# Substitutions in a minibinder against a DUF4326 domain-containing protein

The binder covers a surface of the DUF4326 domain-containing protein from Nitrospinota bacterium that has two adjoining parts. One comprises the target's N-terminus and a glycine-containing loop leading to a phenylalanine. The other is mainly helical and presents aspartates among nonpolar and neutral polar side chains. All structures and binding outcomes described here come from computation, not measurement.

Target sequence: MDTTVVNLNDYLEEQGSGFLVRIDRMTKWGNPFRIGQDGDRDAVIEKYRRWLWKKIRNEEVDLYQLADLQGCDLGCHCHPLPCHGDVLARAAEWAARYLDGMPKEVGRGELGYALPEFNHPLA

Starting binder sequence: MSKEEFMLRVFKIAARIFKERGVSSRVRYKTKREIRRLFANYSLDEVRRMLPSDAAIERYLDSLIRRFQ

Predicted starting complex, target first:
Amino acid sequence: MDTTVVNLNDYLEEQGSGFLVRIDRMTKWGNPFRIGQDGDRDAVIEKYRRWLWKKIRNEEVDLYQLADLQGCDLGCHCHPLPCHGDVLARAAEWAARYLDGMPKEVGRGELGYALPEFNHPLA
Amino acid sequence: MSKEEFMLRVFKIAARIFKERGVSSRVRYKTKREIRRLFANYSLDEVRRMLPSDAAIERYLDSLIRRFQ
């Protein structure tokens, strides 16, 4: 079951997965970077990616909360335009895979080495 | 009914139960993982025989939630 970004303005609960999670600026998942003030759309999305990744590396994100977003409808106000929801959906899919198959030799302080999707921009 | 449609029904029942009981994100993730494993390992016909009614689905979900609490 895929993680999907949806627009809160036209979301119908009966058509969704049954798991709507708001990711707008009123929630902890929101993008703190504003188009214009912090760059164009692509720039603020990239700033969000780096900011979220830094929090994950610093163990400032509960990985179960992140993994729990896997398979949910992530509600924002920007879809179908690109947004931070696309970054968050990929992070949720990563967290679910990580927690399902965490290697025994990788400690919490080594999460950065186990996060290639955020360390390898070409991937 | 497809396998994907049936799995979605199970997840929608799970979402209702998670909300009603205030289930933690850790327990929600683990419960959803087991549901995904069930549908990955068994055919639609097999899963429908294991879970033949909404009541059976609810009992299954209850057992998972209790296991992971």

In the 69-residue starting design, helix 1 lies against target M1 and the target segment from G16 to F19. Binder helix 2 meets target Y64, D68, Q70, D100 and their neighbours. Each step alters the working design, meaning the best design so far, and is compared with it.

## 1. L8→Y, A15→G and R33→K

Together, these substitutions are predicted to be harmful. In the working design, binder L8 rests against target S17, binder A15 against target F19, and binder R33 forms a salt bridge with target D100. The variant cannot be placed reliably, so its contacts are unknown. Glycine removes a methyl group and may loosen helix 1, but its effect is not isolated. The starting design is retained.

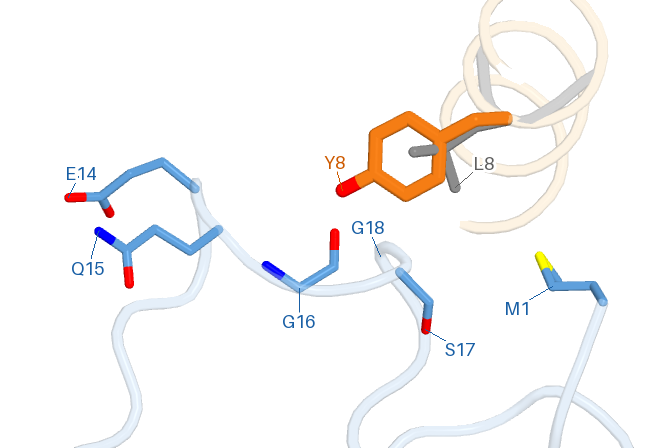
L8→Y is overlaid on the earlier pose, with the old side chain gray, the new one orange, and target M1 and E14 through G18 blue. Here and below, any dashes link polar atoms that lie close in one sampled model; a bond that most other predictions lack is treated as absent in the text.

## 2. R28→Y

The modelled interface deteriorates sharply. Binder R28, in helix 2, lies against target D68 and pairs with its negative charge. Tyrosine is neutral and cannot make that salt bridge, which may explain why no dependable binding arrangement emerges. Arginine stays.

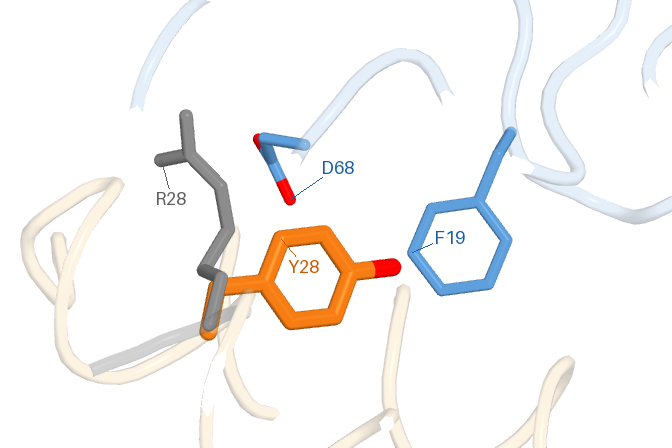
R28→Y is shown near target F19 and D68, with the variant superimposed on the earlier pose.

## 3. F18→I

This substitution is predicted to be harmless, leaving the design about as good as before. Isoleucine in helix 1 touches target F19 just as phenylalanine does, suggesting that this nonpolar contact does not need an aromatic ring. Among small rearrangements, binder K12 gains a hydrogen bond to the backbone of target E14 and loses contact with target G18. The substitution is not adopted.

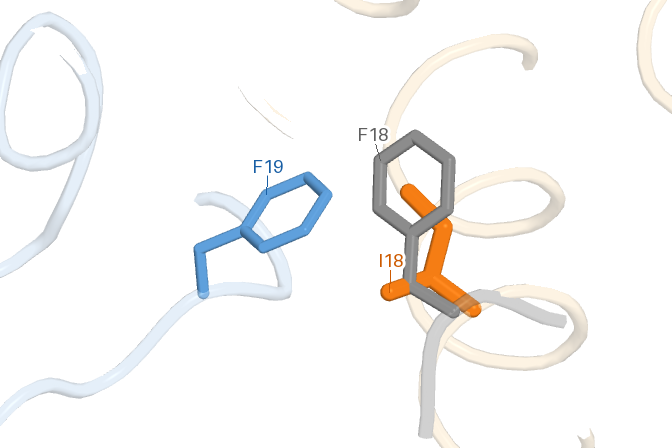
Binder F18→I is shown beside target F19.

## 4. K12→R, R28→N and Y29→V

The modelled interaction gets much weaker. Originally, binder K12 hydrogen-bonds to the backbone of target G16, and binder R28 pairs with target D68. Binder Y29 sits among target Y64, A67, A96 and L99 and hydrogen-bonds to the target backbone at A96 and D100.

The variant has no reliable placement and is discarded. Asparagine lacks arginine's charge, and valine lacks tyrosine's reach and hydroxyl. Either loss could matter, but the substitutions cannot be judged separately.

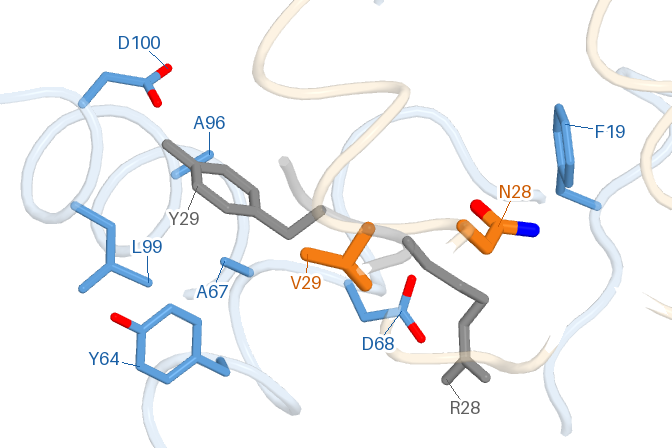
Y29→V and R28→N are shown with target residues including Y64, D68, A96 and D100.

## 5. K12→R, A15→Y and K32→R

This combination is predicted to be harmful and is set aside. In the working design, binder K12 meets the target loop, while binder A15 and K32 both touch target F19. That second lysine also engages target D68 through a salt bridge and a backbone hydrogen bond. The substitutions conserve charge but add bulk, so crowding is plausible, although the variant's position is too uncertain to confirm it.

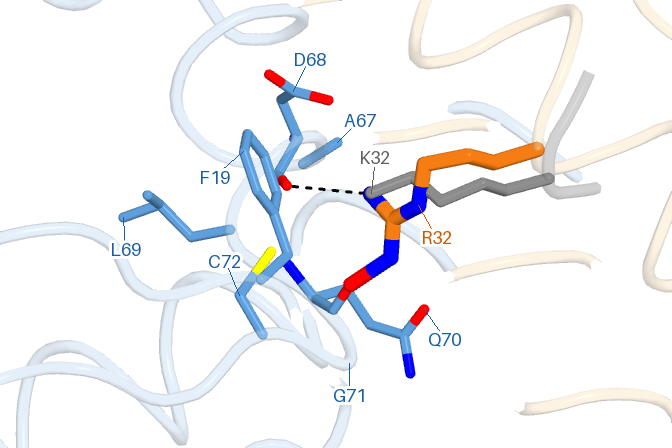
K32→R is shown with target F19 and the target segment from A67 to C72.

## 6. F11→M

The modelled interface improves, and binder M11 enters the working design. Methionine in helix 1 keeps phenylalanine's contacts with target M1 and F19, and its slimmer, flexible side chain may fit there more easily. Binder K12 also gains a hydrogen bond to the backbone of target E14, but that bond appears in step 3 without overall benefit and is a doubtful explanation.

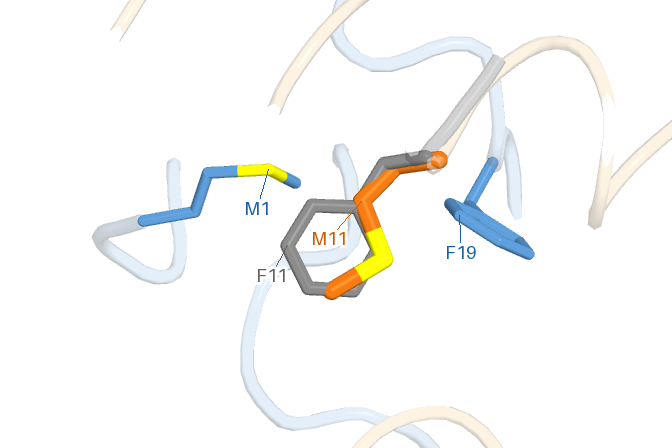
Binder F11→M is shown with target M1 and F19.

## 7. L8→V, R26→M and R33→Y

With these substitutions, the modelled interaction gets weaker. Binder V8 gives up leucine's contact with target S17 and only grazes target M1. Binder M26 still meets target Y64, while binder Y33 keeps contact with target D100 and reaches target K104.

The binder also shifts: its Y29 loses both packing and a backbone hydrogen bond with target A96, and target Y64 touches binder S25 instead of binder K30. This displacement may outweigh the added contacts. None of the substitutions is kept.

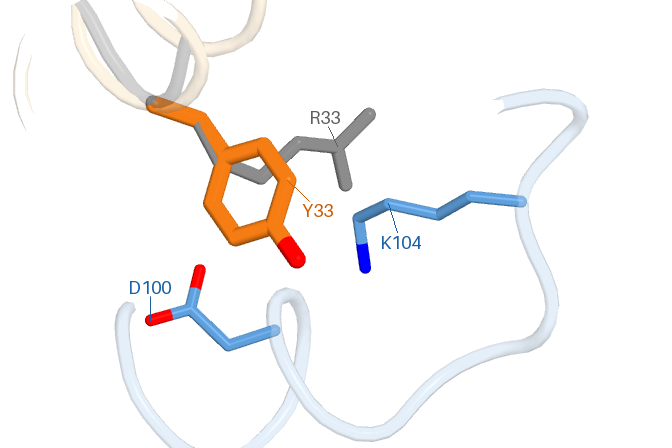
R33→Y is shown near target D100 and K104, with the old binder superimposed on the new pose.

## 8. M7→F and K30→L

The pair is predicted to be helpful, and both substitutions are carried forward. Binder M7 only brushes target M1, whereas the new phenylalanine settles against it, a favorable pairing of an aromatic ring with methionine. In helix 2, binder L30 loses lysine's contact with target Y64, and binder Y29 gains one with target D68. Better packing at the target's N-terminus is a possible cause, but leucine's contribution cannot be separated.

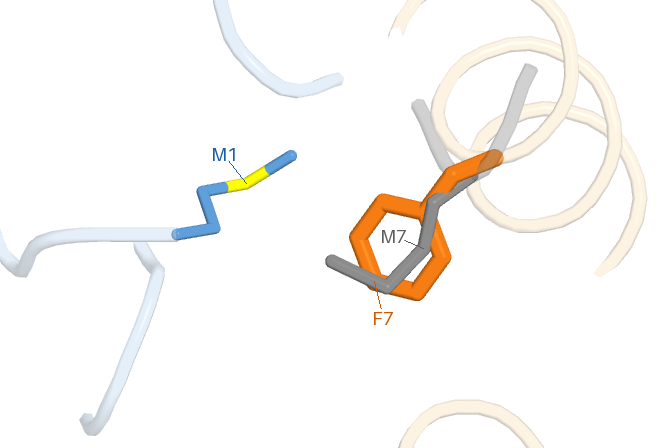
Binder M7→F is shown next to target M1.

## 9. K32→A

This single substitution is predicted to be very harmful and is rejected. Binder K32 lies against target F19, forms a salt bridge with target D68 and hydrogen-bonds to that aspartate's backbone. Alanine has neither the length nor the charged amino group for this role, and the variant finds no trustworthy pose. Lysine probably matters because it links the two parts of the site.

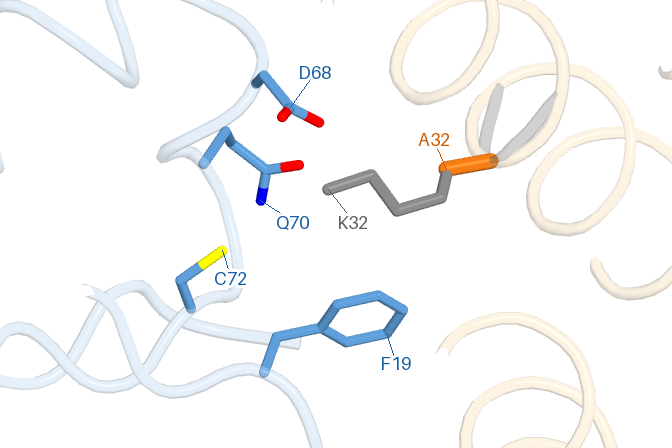
K32→A is overlaid on the earlier pose beside target F19, D68, Q70 and C72.

## 10. A15→L and R26→V

The modelled interface deteriorates greatly, so the working design stands. Binder A15 normally contacts target F19, and binder R26 lies along target Y64; the new contacts cannot be assigned with confidence. Leucine may be too large for alanine's space, while short, branched valine may miss the tyrosine and suits a helix less well. Either substitution could be responsible.

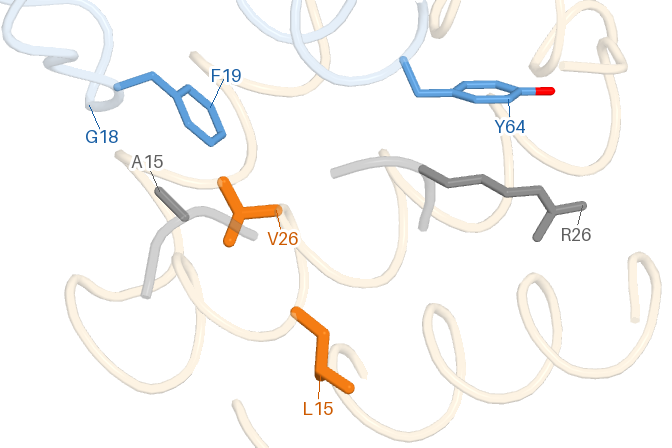
A15→L and R26→V are superimposed on the earlier pose with target G18, F19 and Y64.

## 11. R33→K

The modelled interaction gets weaker, and arginine is retained. Binder R33, in helix 2, forms a salt bridge with target D100; lysine preserves it and also rests against that aspartate. The contacts therefore do not explain the decline, though the result suggests that positive charge alone does not account for arginine's value here.

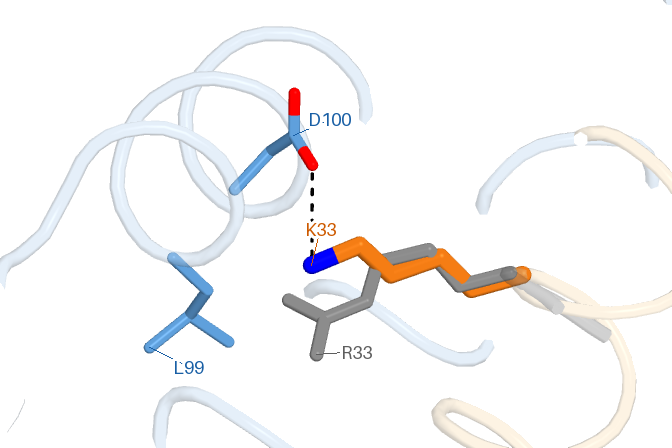
Binder R33→K is shown with target L99 and D100.

## 12. A15→Y and S25→Q

These substitutions are predicted to be strongly harmful and are dropped. Both enlarge small interface residues: binder A15 beside target F19, and binder S25 beside target Q65. No reliable complex is obtained. Every variant altering binder A15 fares worse, consistent with a close fit for alanine, but each also carries other substitutions.

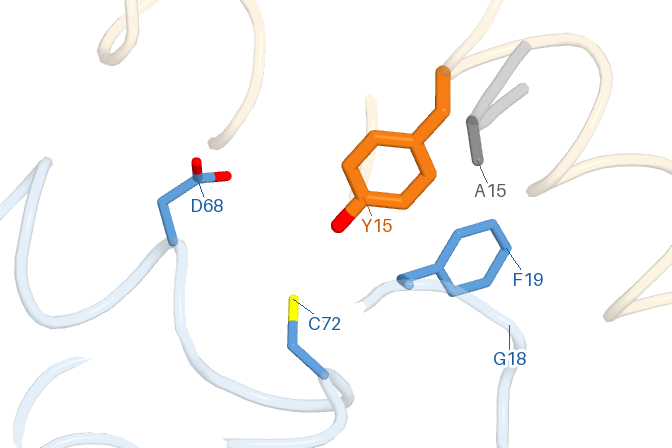
Binder A15→Y is shown with target G18, F19, D68 and C72.

## 13. R28→F

The modelled interaction becomes far weaker. Phenylalanine cannot replace the salt bridge between binder R28 and target D68, and the variant's placement is uncertain. Together with tyrosine in step 2, this suggests that aromatic bulk is no substitute for a long, positively charged side chain facing this aspartate. Arginine remains.

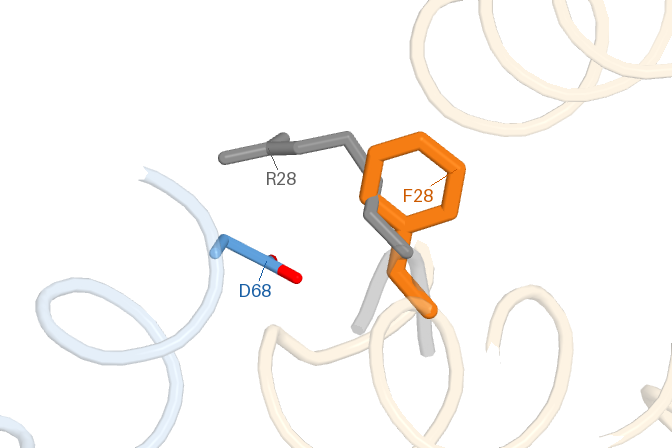
Binder R28→F is shown beside target D68.

## 14. R36→L

A large deterioration of the modelled interface follows, and leucine is not adopted. Binder R36, in helix 2, hydrogen-bonds to target Q70, whereas leucine makes only glancing contact with target M1 and Q70. Binder Y29 also loses its contact with target D68. The position appears to need a side chain that can both reach the glutamine and donate a hydrogen bond.

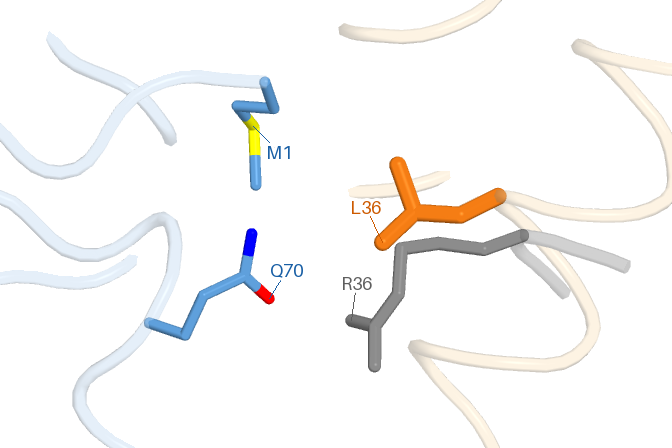
Binder R36→L is shown with target M1 and Q70.

## 15. M11→F

Restoring the starting residue is predicted to be very harmful. In the current working design, binder M11 touches target F19; phenylalanine touches both that residue and target M1, so lost contact is not the explanation. The ring may crowd a region that now also holds binder F7, one helical turn away. The direction agrees with step 6, and methionine is kept.

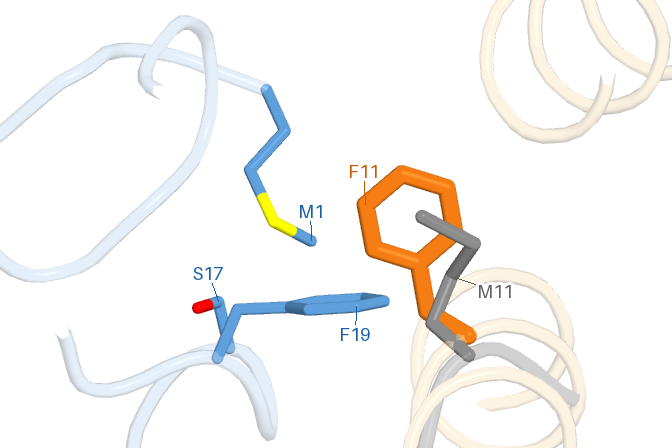
Binder M11→F is shown with target M1, S17 and F19.

## 16. S25→Q, Y29→V and R36→H

The modelled interface deteriorates severely, and the set is discarded. These helix 2 positions normally contact target Q65, the target patch around A67 and A96, and target Q70, respectively. The variant cannot be positioned with confidence. Valine removes the tyrosine ring and hydroxyl, and histidine has less reach than arginine, but the cost of each substitution is unresolved.

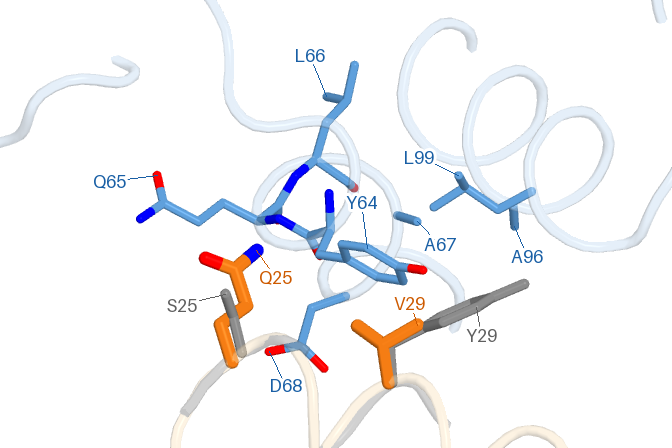
Y29→V and S25→Q are overlaid on the earlier pose near target residues including Y64, Q65, A67 and A96.

## 17. M11→N

The modelled interaction gets stronger, and binder N11 joins the working design. Asparagine preserves contact with target F19 and adds a hydrogen bond to the backbone of target S17. Binder A14 now also meets target F19, while binder K12 leaves target G18. The progression from phenylalanine through methionine to asparagine suggests that this position favors less bulk, with further benefit from a polar group that engages the loop backbone.

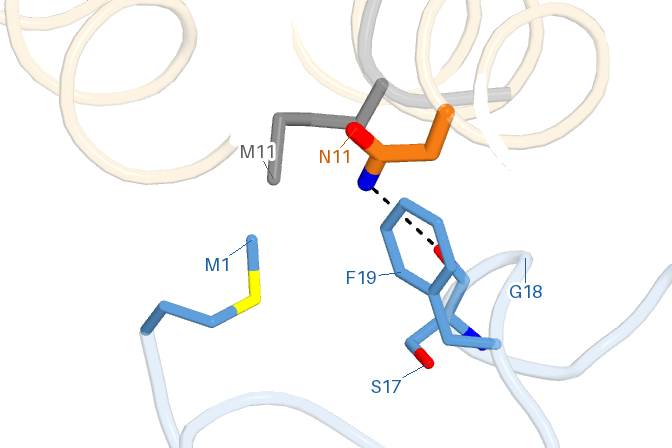
Binder M11→N is shown with target M1, S17, G18 and F19.

## 18. S24→E, R37→H and V47→A

This set is predicted to be helpful and is carried forward in full. Binder position 24 lies in a loop, 37 in helix 2 and 47 in helix 3. None makes persistent contact with the target before or after, so direct contacts do not explain the gain. An effect on the binder's conformation or overall charge is possible, and no single substitution can be credited.

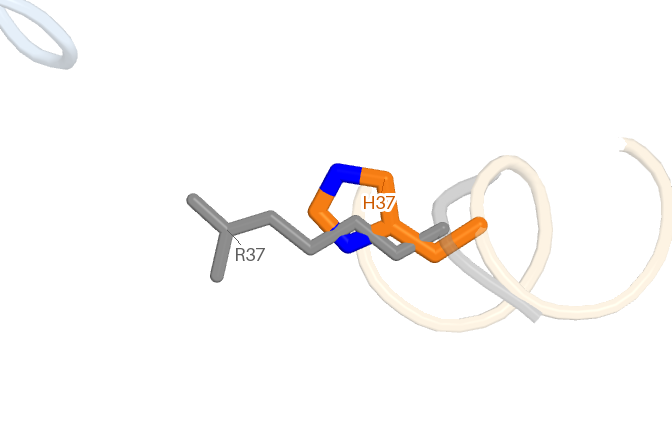
Binder R37→H is shown with no target residue near enough to be drawn.

## 19. A14→F, Y29→K and K32→W

The modelled interaction gets much weaker, leaving the working design unchanged. Before substitution, binder A14 touches target F19, binder Y29 fits against the target's helical patch, and binder K32 links target F19 and D68. The variant yields no credible pose. Removing lysine 32 is costly in step 9 and may be so here, although the added rings and the lost tyrosine could also contribute.

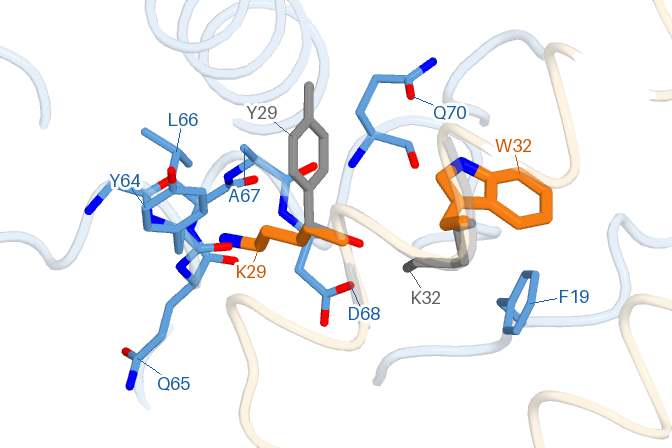
K32→W and Y29→K are superimposed on the earlier pose with target residues including F19, Y64, D68 and Q70.

## The final design and what the target favors

The best design is the one from step 18. Relative to the start, it carries M7→F, F11→N, S24→E, K30→L, R37→H and V47→A. Its modelled interface is greatly improved and is predicted with confidence.

Final binder sequence: MSKEEFFLRVNKIAARIFKERGVESRVRYLTKREIRHLFANYSLDEARRMLPSDAAIERYLDSLIRRFQ

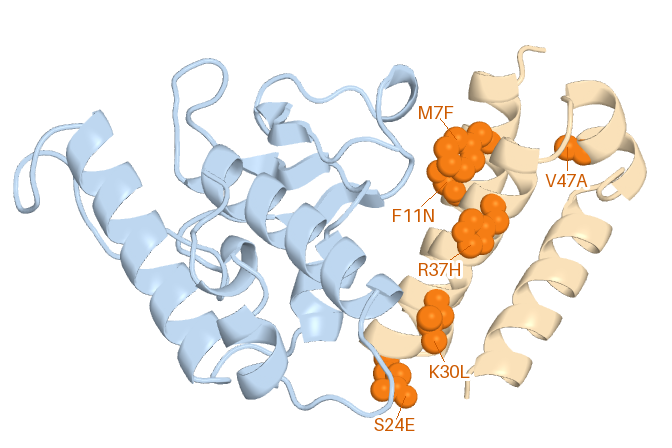
The whole final complex shows the target in pale blue, the binder in pale orange, and side chains that differ from the start as orange spheres.

The predictions favor long, positively charged side chains along binder helix 2: R28 and K32 for target D68, binder R33 for target D100, and binder R36 as a hydrogen-bond donor to target Q70. Single substitutions support each choice. They argue against aromatics at binder position 28, alanine at 32, leucine at 36 and even lysine at 33. Binder Y29 combines broad packing with hydrogen bonding and appears worth preserving, although it is only ever replaced alongside other residues.

On binder helix 1, the predictions favor a close fit around target F19. Binder position 11 does best with a compact asparagine that bonds to the backbone of target S17, and worst with phenylalanine. Binder position 18 accepts either phenylalanine or isoleucine. Keeping alanine at binder positions 14 and 15, and placing binder F7 against target M1, are more tentative preferences drawn from combined substitutions. Overall, the predictions favor preserving the charged face of helix 2 and avoiding extra bulk beside target F19.